# Editing a nanobody against a helix-turn-helix protein

The target is a helix-turn-helix domain-containing protein from Alphaproteobacteria.

Target sequence: MDGAVARAVKLINDGALDAESVVSLAMRLGISSRHLARLFERYVGATPRQLAKTLRVQRAKRLLDAGGRTMTDIAFQAGFGSLRRFNAAFAEFYGRAPSSLRAKKNRG

Starting nanobody, numbered sequentially along the chain: QVQLQESGGGLVQAGGSLRLSCAASGTTDIITLMGWYRQAPGKERELVAGISRGGSTMYADSVKSRFTISRDNAKNTVYLQMNSLKPEDTAVYYCAATLLGRPGVLYWGQGTQVTVSS

Predicted starting complex, target first:
Amino acid sequence: MDGAVARAVKLINDGALDAESVVSLAMRLGISSRHLARLFERYVGATPRQLAKTLRVQRAKRLLDAGGRTMTDIAFQAGFGSLRRFNAAFAEFYGRAPSSLRAKKNRG
Amino acid sequence: QVQLQESGGGLVQAGGSLRLSCAASGTTDIITLMGWYRQAPGKERELVAGISRGGSTMYADSVKSRFTISRDNAKNTVYLQMNSLKPEDTAVYYCAATLLGRPGVLYWGQGTQVTVSS
Repeated sequence: MDGAVARAVKLINDGALDAESVVSLAMRLGISSRHLARLFERYVGATPRQLAKTLRVQRAKRLLDAGGRTMTDIAFQAGFGSLRRFNAAFAEFYGRAPSSLRAKKNRG
Repeated sequence: QVQLQESGGGLVQAGGSLRLSCAASGTTDIITLMGWYRQAPGKERELVAGISRGGSTMYADSVKSRFTISRDNAKNTVYLQMNSLKPEDTAVYYCAATLLGRPGVLYWGQGTQVTVSS
């Protein structure tokens, strides 16, 4: 699988679910959201929203590691629609708050 | 290449209001996030407010309840209504956006000056 799943994964990697719903994404691909969900279960092993969330958290981690940004700024640039969602997703993936992972100035 | 054009800046007395606008052009790509940053002299640029294509908003604590962000997706335009302005809101305000296909990459406008006199 190929065409539809590959296109969906690429679009999600490119930030599609930061802009639109899964239903809208499926419609752009010419399939139902139910069919897209089945393809993701079969070929990806995660839902489209879970993939999008993973990618946002990974972007946020890179921004956090680079330093010099507030948590709200990191959430925005990483593609989260709210600080609450950012904090929740980050804690889910890393087991702790984003501020607890920020490099200390003394560790240089 | 996407171009962001801010307007609406200026001089205003403390307690006053301004409305900033930013129109995006020069792209057929979907604009995922839009927002406003500001930079006062000698300070780092900071996010003021952000809005997703679906309407979810984020605000810096310093501007909550005084500023309102909104967007018109058909016009690729974001707005910042700034009420109850204070001298500490004085800064250059920059429009920012992300594009579908370039997640995590911010595109910037030229900036518009907002000066709040006491």

Every structure and binding outcome here is a computer prediction, and none has been measured.

## 1. What does reversing a charge in CDR2 do?

R53E is predicted to bind more weakly than the starting design. The binder's R53 rests against A19 of the target, but with glutamate there, the nanobody cannot be placed reliably. The target's acidic D18 and E20 flank A19, so a negative charge may be unwelcome. The starting sequence remains the working design.

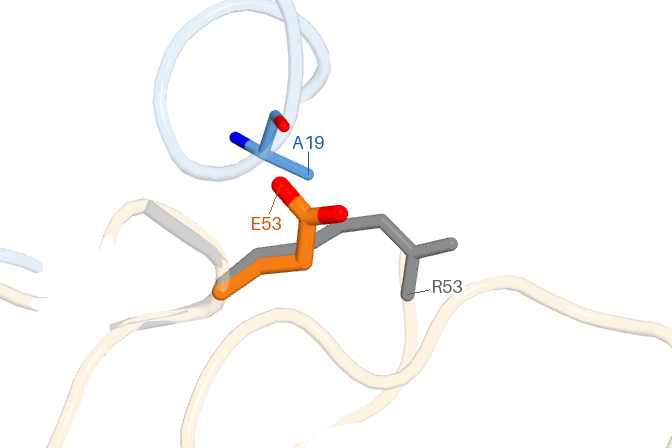
R53E near the target's A19, with the old side chain in gray, the new one in orange and target residues in blue. The close-ups each come from a single predicted structure, whose polar contacts are dashed; the text follows the consensus of the predictions, so the two can differ.

## 2. How does a smaller side chain fare at position 33?

With L33A, the modelled interaction gets much stronger. In CDR1, leucine touches the target's F76 and G79, while alanine keeps only F76. Leucine may be too bulky here, with a methyl group letting the surfaces settle together more comfortably. L33A enters the working design.

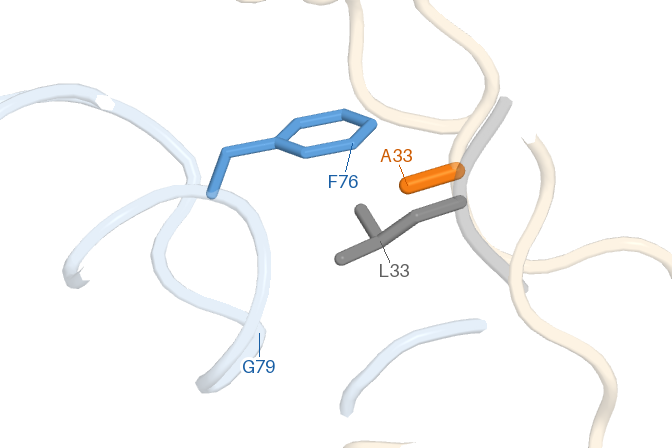
L33A with the target's F76 and G79.

## 3. What comes of editing CDR2 and CDR3 together?

S52N+L100F is predicted to bind more tightly than the working design. The binder's S52 has no lasting contact, and asparagine only grazes the target's G81. In CDR3, L100 lies against the target's G15 and A16, and phenylalanine's broader ring extends that contact to L11 and D14. The ring is a plausible source of the gain, but neither edit is tested alone. Both are carried forward.

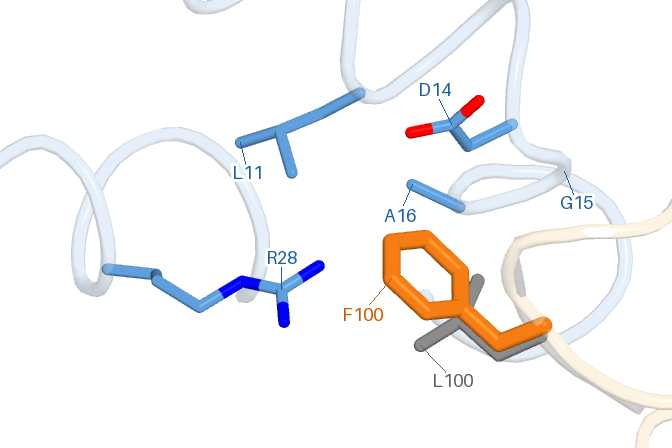
L100F with the target's L11, D14, G15, A16 and R28.

## 4. What happens when positions 34 and 59 change?

M34F+Y59L scores below the working design and is set aside. Binder residue 34 only brushes the target's F76, whether it is methionine or phenylalanine, and leucine at 59 loses tyrosine's faint contact with the target's T72. Such small differences do not explain the decline or show which edit causes it.

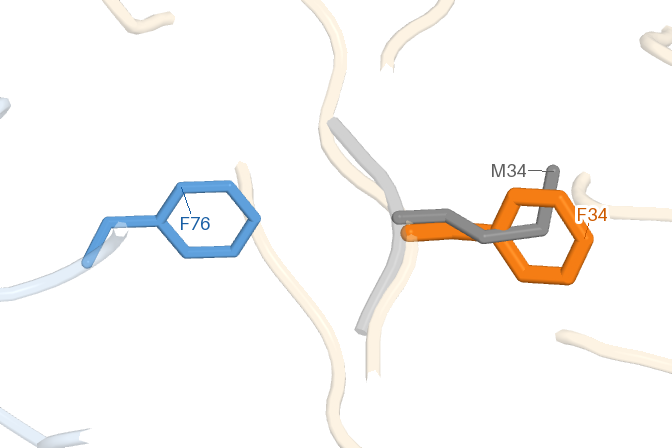
M34F with the target's F76.

## 5. How do lysine at 52 and serine at 106 work as a pair?

N52K+L106S is predicted to bind much more weakly. Lysine reaches beyond asparagine's light touch on the target's G81, hydrogen bonding to the backbone of G79 and leaning on F80. The binder's Y37 also gains a hydrogen bond to the target's Q77.

However, serine gives up L106's contact with Q77, and the binder's P103 leaves the target's D14. The lost CDR3 packing may outweigh the new bonds, though lysine could also be costly. Neither edit is kept.

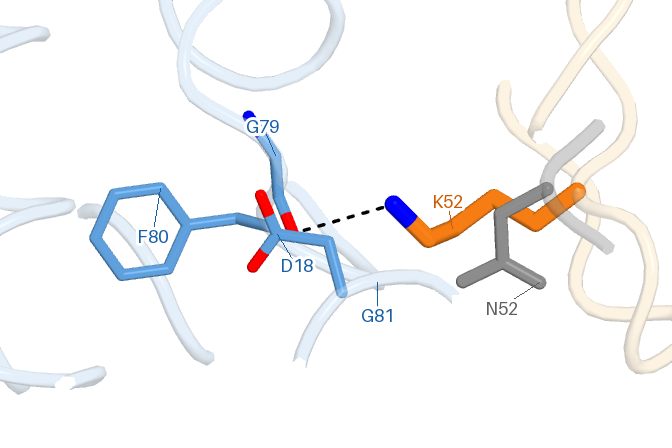
N52K with the target's D18, G79, F80 and G81.

## 6. What does histidine do at position 101?

G101H scores far below the working design. The binder's G101 makes a backbone-to-backbone hydrogen bond with the target's D14, whereas the histidine variant has no dependable binding position. Glycine permits close approaches and backbone angles that other residues find difficult, and this bond may rely on either. Glycine stays.

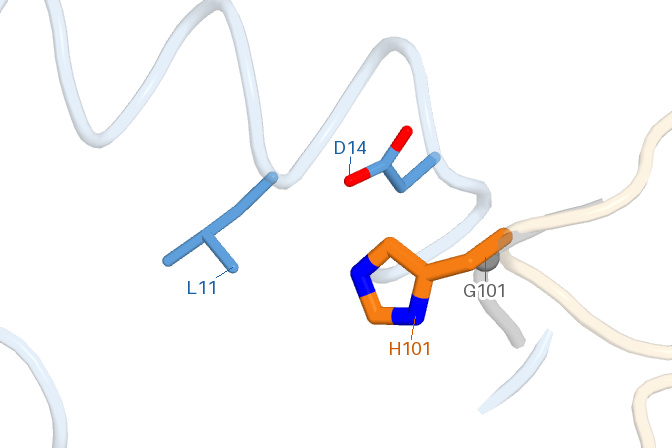
G101H laid onto the earlier design's pose, with the target's L11 and D14.

## 7. How does arginine fare at position 35?

The modelled interaction gets much weaker with G35R. The binder's G35 just touches the target's F76, and with arginine the complex has no trustworthy arrangement. Binder residues 33, 37, 47 and 58 all gather around F76, probably leaving little room for a long, charged side chain. The edit is dropped.

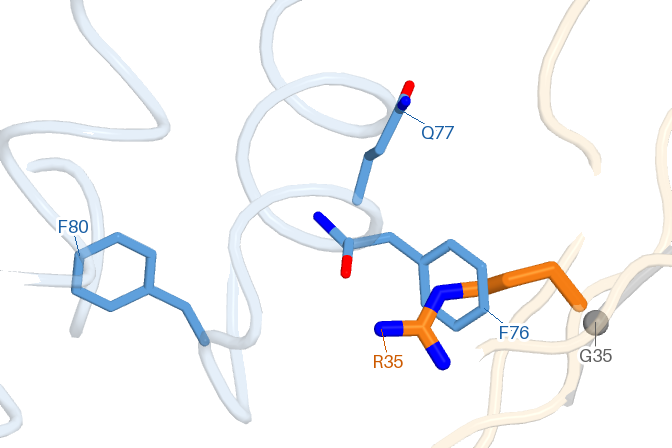
G35R laid onto the earlier design's pose, with the target's F76, Q77 and F80.

## 8. What if position 100 trades its ring for a branched chain?

F100I scores about level with the working design. Phenylalanine covers the target's L11, D14, G15 and A16, while isoleucine sits against A16 and A19, and the binder's P103 picks up G15. This patch seems to accommodate more than one hydrophobic shape, so an aromatic ring is not essential. With no clear gain, F100 stays.

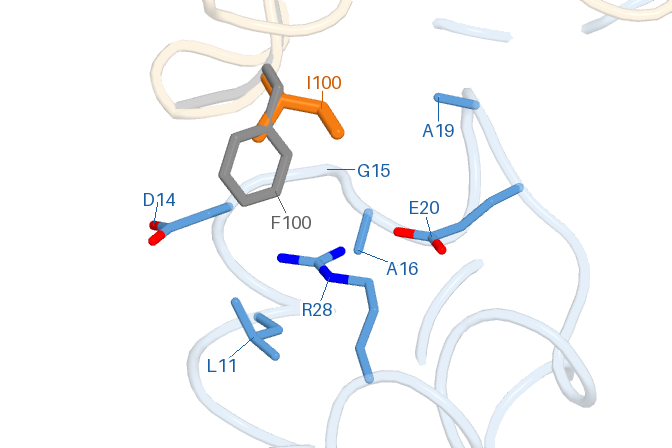
F100I with the target's L11, D14, G15, A16, A19, E20 and R28.

## 9. What does valine do at position 35?

G35V is predicted to bind much more weakly and is discarded. Glycine's light contact with the target's F76 again gives way to a complex that cannot be modelled with confidence. Valine is uncharged and far smaller than arginine, so the likely shared problem is space. The binder's glycine may serve by leaving room for the target's ring.

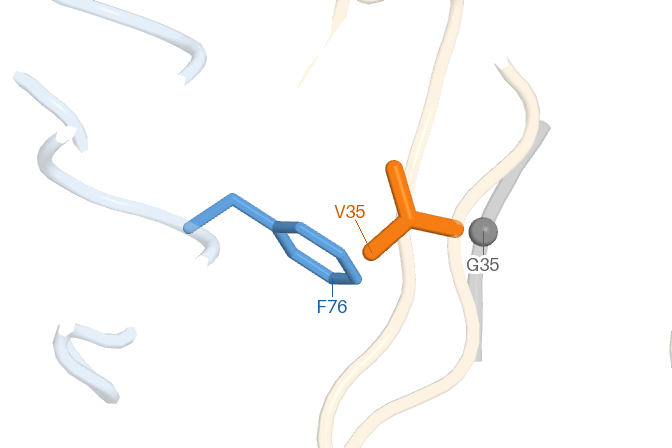
G35V laid onto the earlier design's pose, with the target's F76.

## 10. How does arginine fare at position 101?

G101R makes the modelled interaction much weaker. A positive side chain might seem a natural partner for the target's D14, but glycine's bond is to that residue's backbone, and the arginine variant finds no reliable placement. Together with histidine, this suggests the loop needs glycine's small size or flexibility. G101 remains.

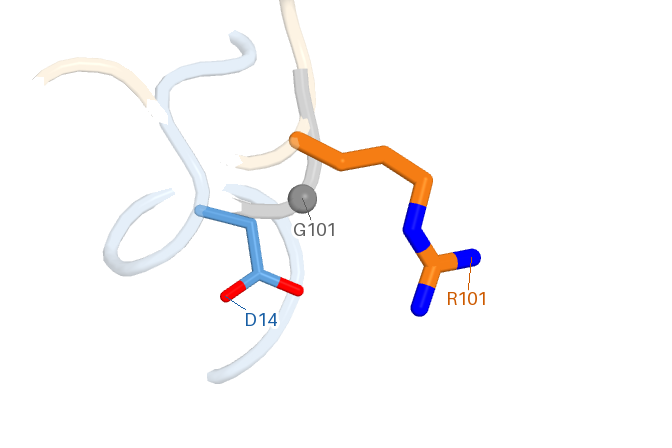
G101R with the target's D14.

## 11. What does serine do at position 59?

Y59S leaves predicted binding essentially unchanged and is not adopted. Tyrosine and serine both merely skim the target's T72, so the binder's ring appears to contribute little. That makes M34F the likelier cause of the decline in design 4, although leucine at 59 is never tested alone.

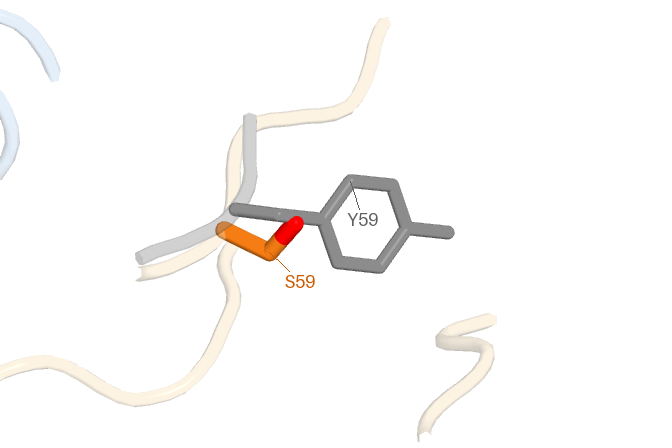
Y59S, with no target residue close enough to be drawn.

## 12. What comes of exchanging one polar residue for another in CDR1?

T32N scores far below the working design. The binder's threonine sits against the target's A19, while asparagine leaves it and only grazes D14 and G15. A new contact between the binder's L106 and the target's F76 does not compensate. Threonine's methyl-bearing branch probably suits the small, nonpolar alanine better than an amide does. T32 is retained.

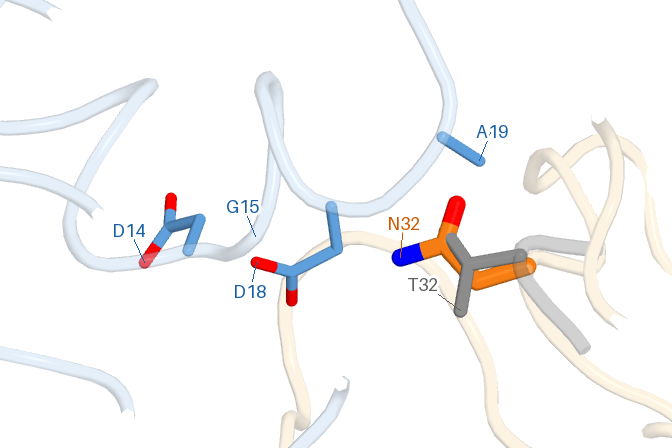
T32N with the target's D14, G15, D18 and A19.

## 13. How does leucine fare at position 57?

With T57L, the modelled interaction stays about the same. Either binder side chain makes only glancing contact with the target's G81, so the added hydrophobic surface seems to have little to bury itself against. The working design keeps threonine.

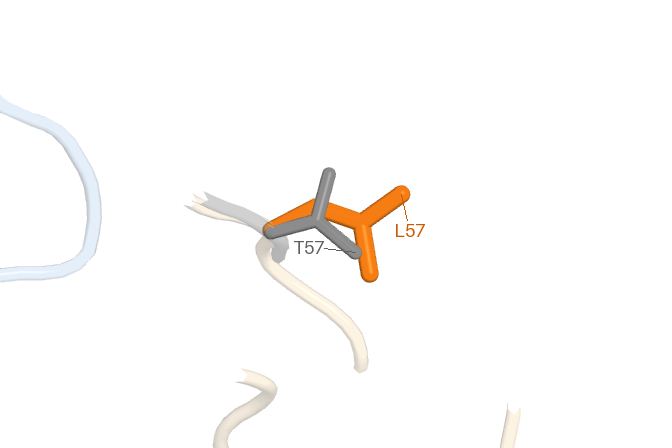
T57L, with no target residue close enough to be drawn.

## 14. What happens when leucine replaces the CDR3 proline?

P103L is predicted to bind much more weakly. Leucine keeps proline's contacts with the target's D14 and R59 and adds G15. But the neighboring binder residue, G104, loses its backbone hydrogen bond to the target's Q77, which gains one from the binder's Y37. Proline's rigid ring may hold the loop in the shape that presents G104, a job extra packing cannot replace. The edit is left behind.

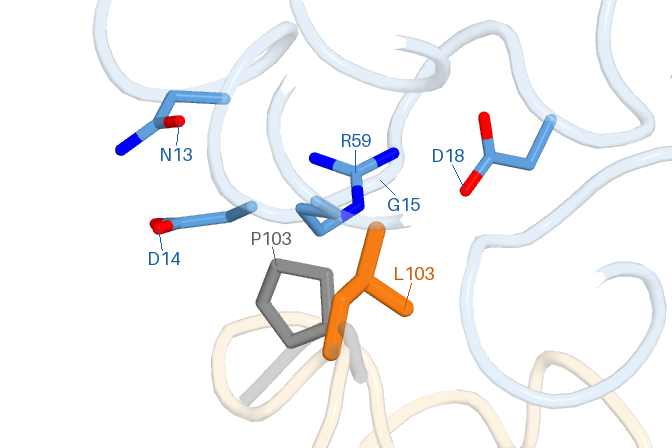
P103L with the target's N13, D14, G15, D18 and R59.

## 15. What does a positive charge do at position 30?

I30R scores roughly the same as the working design. The binder's isoleucine only brushes the target's A19, and arginine makes no persistent contact. Such a different side chain making so little difference suggests a peripheral position. I30 stays.

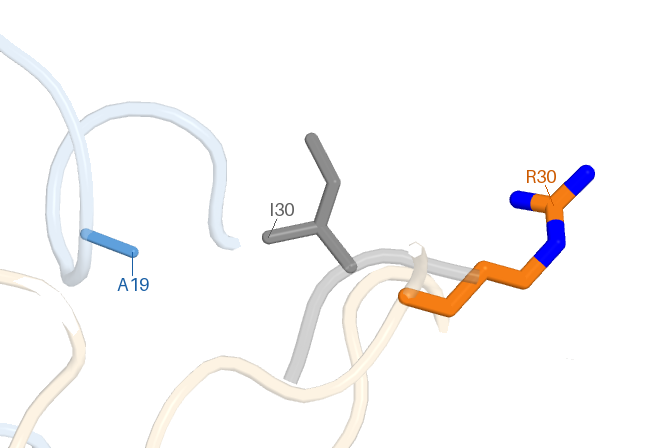
I30R with the target's A19.

## 16. How do serine at 32 and tryptophan at 100 combine?

The modelled interaction gets much weaker with T32S+F100W. Serine lacks threonine's methyl group and keeps just a faint touch on the target's A19. Tryptophan leaves phenylalanine's contacts with the target's L11, D14 and G15, lying instead against A16, A19, E20 and R28.

The loosened A19 contact echoes T32N, but the larger ring may also fit poorly, and the effects cannot be separated. Neither edit is carried forward.

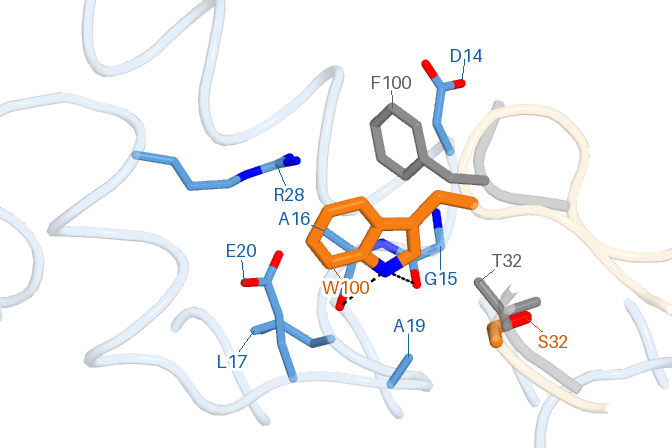
T32S+F100W with the target's D14, G15, A16, L17, A19, E20 and R28.

## 17. What does tryptophan do at position 103?

P103W scores below the working design. Tryptophan keeps proline's contact with the target's R59 but loses D14. As with leucine, the hydrogen bond to the target's Q77 passes from the binder's G104 to its Y37. The binder's T32 and Y37 also slip off the target's A19 and F76, respectively. Losing the G104 bond with both replacements supports the idea that proline shapes the loop, and P103 stays.

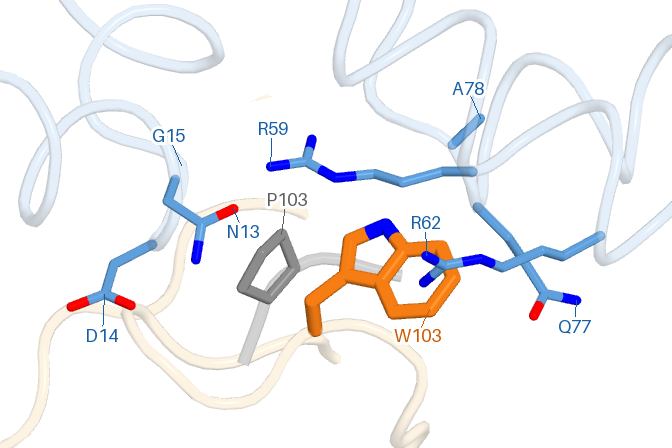
P103W with the target's N13, D14, G15, R59, R62, Q77 and A78.

## 18. How does isoleucine fare at position 98?

T98I is predicted to bind more tightly. The binder's threonine has no consistent partner, whereas isoleucine nestles against the target's Q77. It keeps threonine's branched shape but replaces the hydroxyl with a longer hydrocarbon arm, which probably suits the nonpolar stem of glutamine. T98I joins the working design.

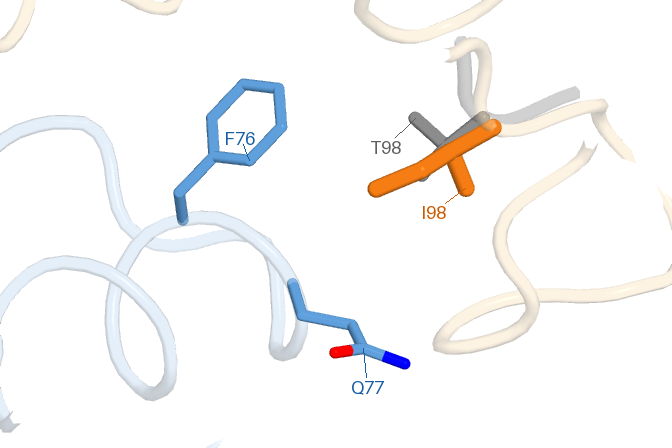
T98I with the target's F76 and Q77.

## 19. What does lysine do at position 100?

F100K weakens the modelled interaction and is not kept. Of phenylalanine's contacts with the target's L11, D14, G15 and A16, lysine retains only A16. It forms a salt bridge with the target's E20 but also comes close to the positive R28.

The binder's T32, I98 and P103 gain contacts with the target's D18, F76 and G15, respectively, without making up the difference. Since isoleucine is tolerated here, repulsion and the loss of hydrophobic character are likelier explanations than the missing ring.

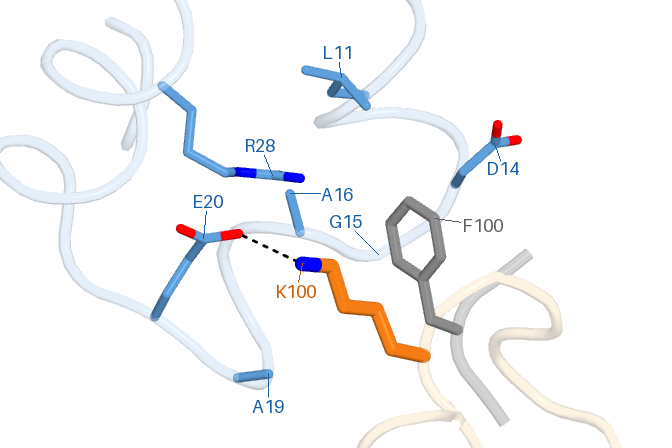
F100K with the target's L11, D14, G15, A16, A19, E20 and R28.

## What does this target want from a binder?

The best design overall is design 18, carrying L33A+S52N+L100F+T98I. It is predicted to bind much more tightly than the starting nanobody, and its interface is modelled with confidence.

Final sequence: QVQLQESGGGLVQAGGSLRLSCAASGTTDIITAMGWYRQAPGKERELVAGINRGGSTMYADSVKSRFTISRDNAKNTVYLQMNSLKPEDTAVYYCAAILFGRPGVLYWGQGTQVTVSS

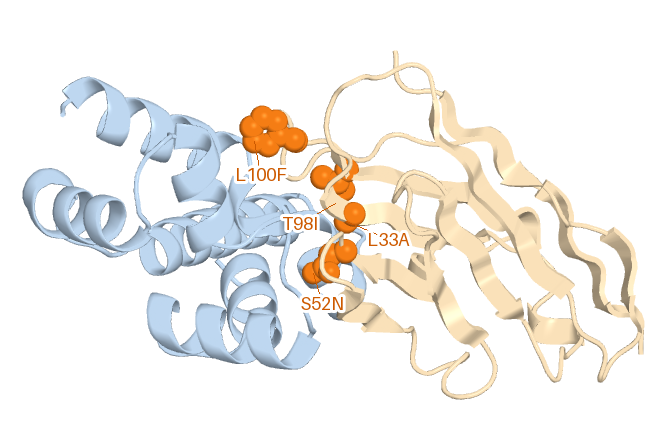
The final complex, with the target in pale blue, the binder in pale orange and side chains that differ from the start as orange spheres.

Around the target's helical F76, the predictions favor small binder residues: alanine at 33 and glycine at 35. The binder's Y37, L47 and M58 surround the ring and also contact the target's T72, D73, A75 and S82 between them, with Y37 hydrogen bonding to D73. These larger residues are never edited, so their importance is inferred from structure alone.

In CDR3, the predictions favor keeping G101 and P103, apparently to support backbone hydrogen bonds from G101 to the target's D14 and from G104 to its Q77. Hydrophobic I98 and L106 lie against Q77, while position 100 does best with phenylalanine or isoleucine near the target's A16. Beside the target's A19, the binder's T32 and R53 are preferred to the replacements tried.

The changes to avoid, by these predictions, are added bulk at binder positions 33, 35 and 101, replacing P103, asparagine at 32, glutamate at 53 and lysine at 100. Positions 30, 57 and 59 each tolerate a substitution without benefit. A new hydrogen bond or salt bridge is no guarantee of tighter predicted binding when existing packing or backbone bonds are lost along the way.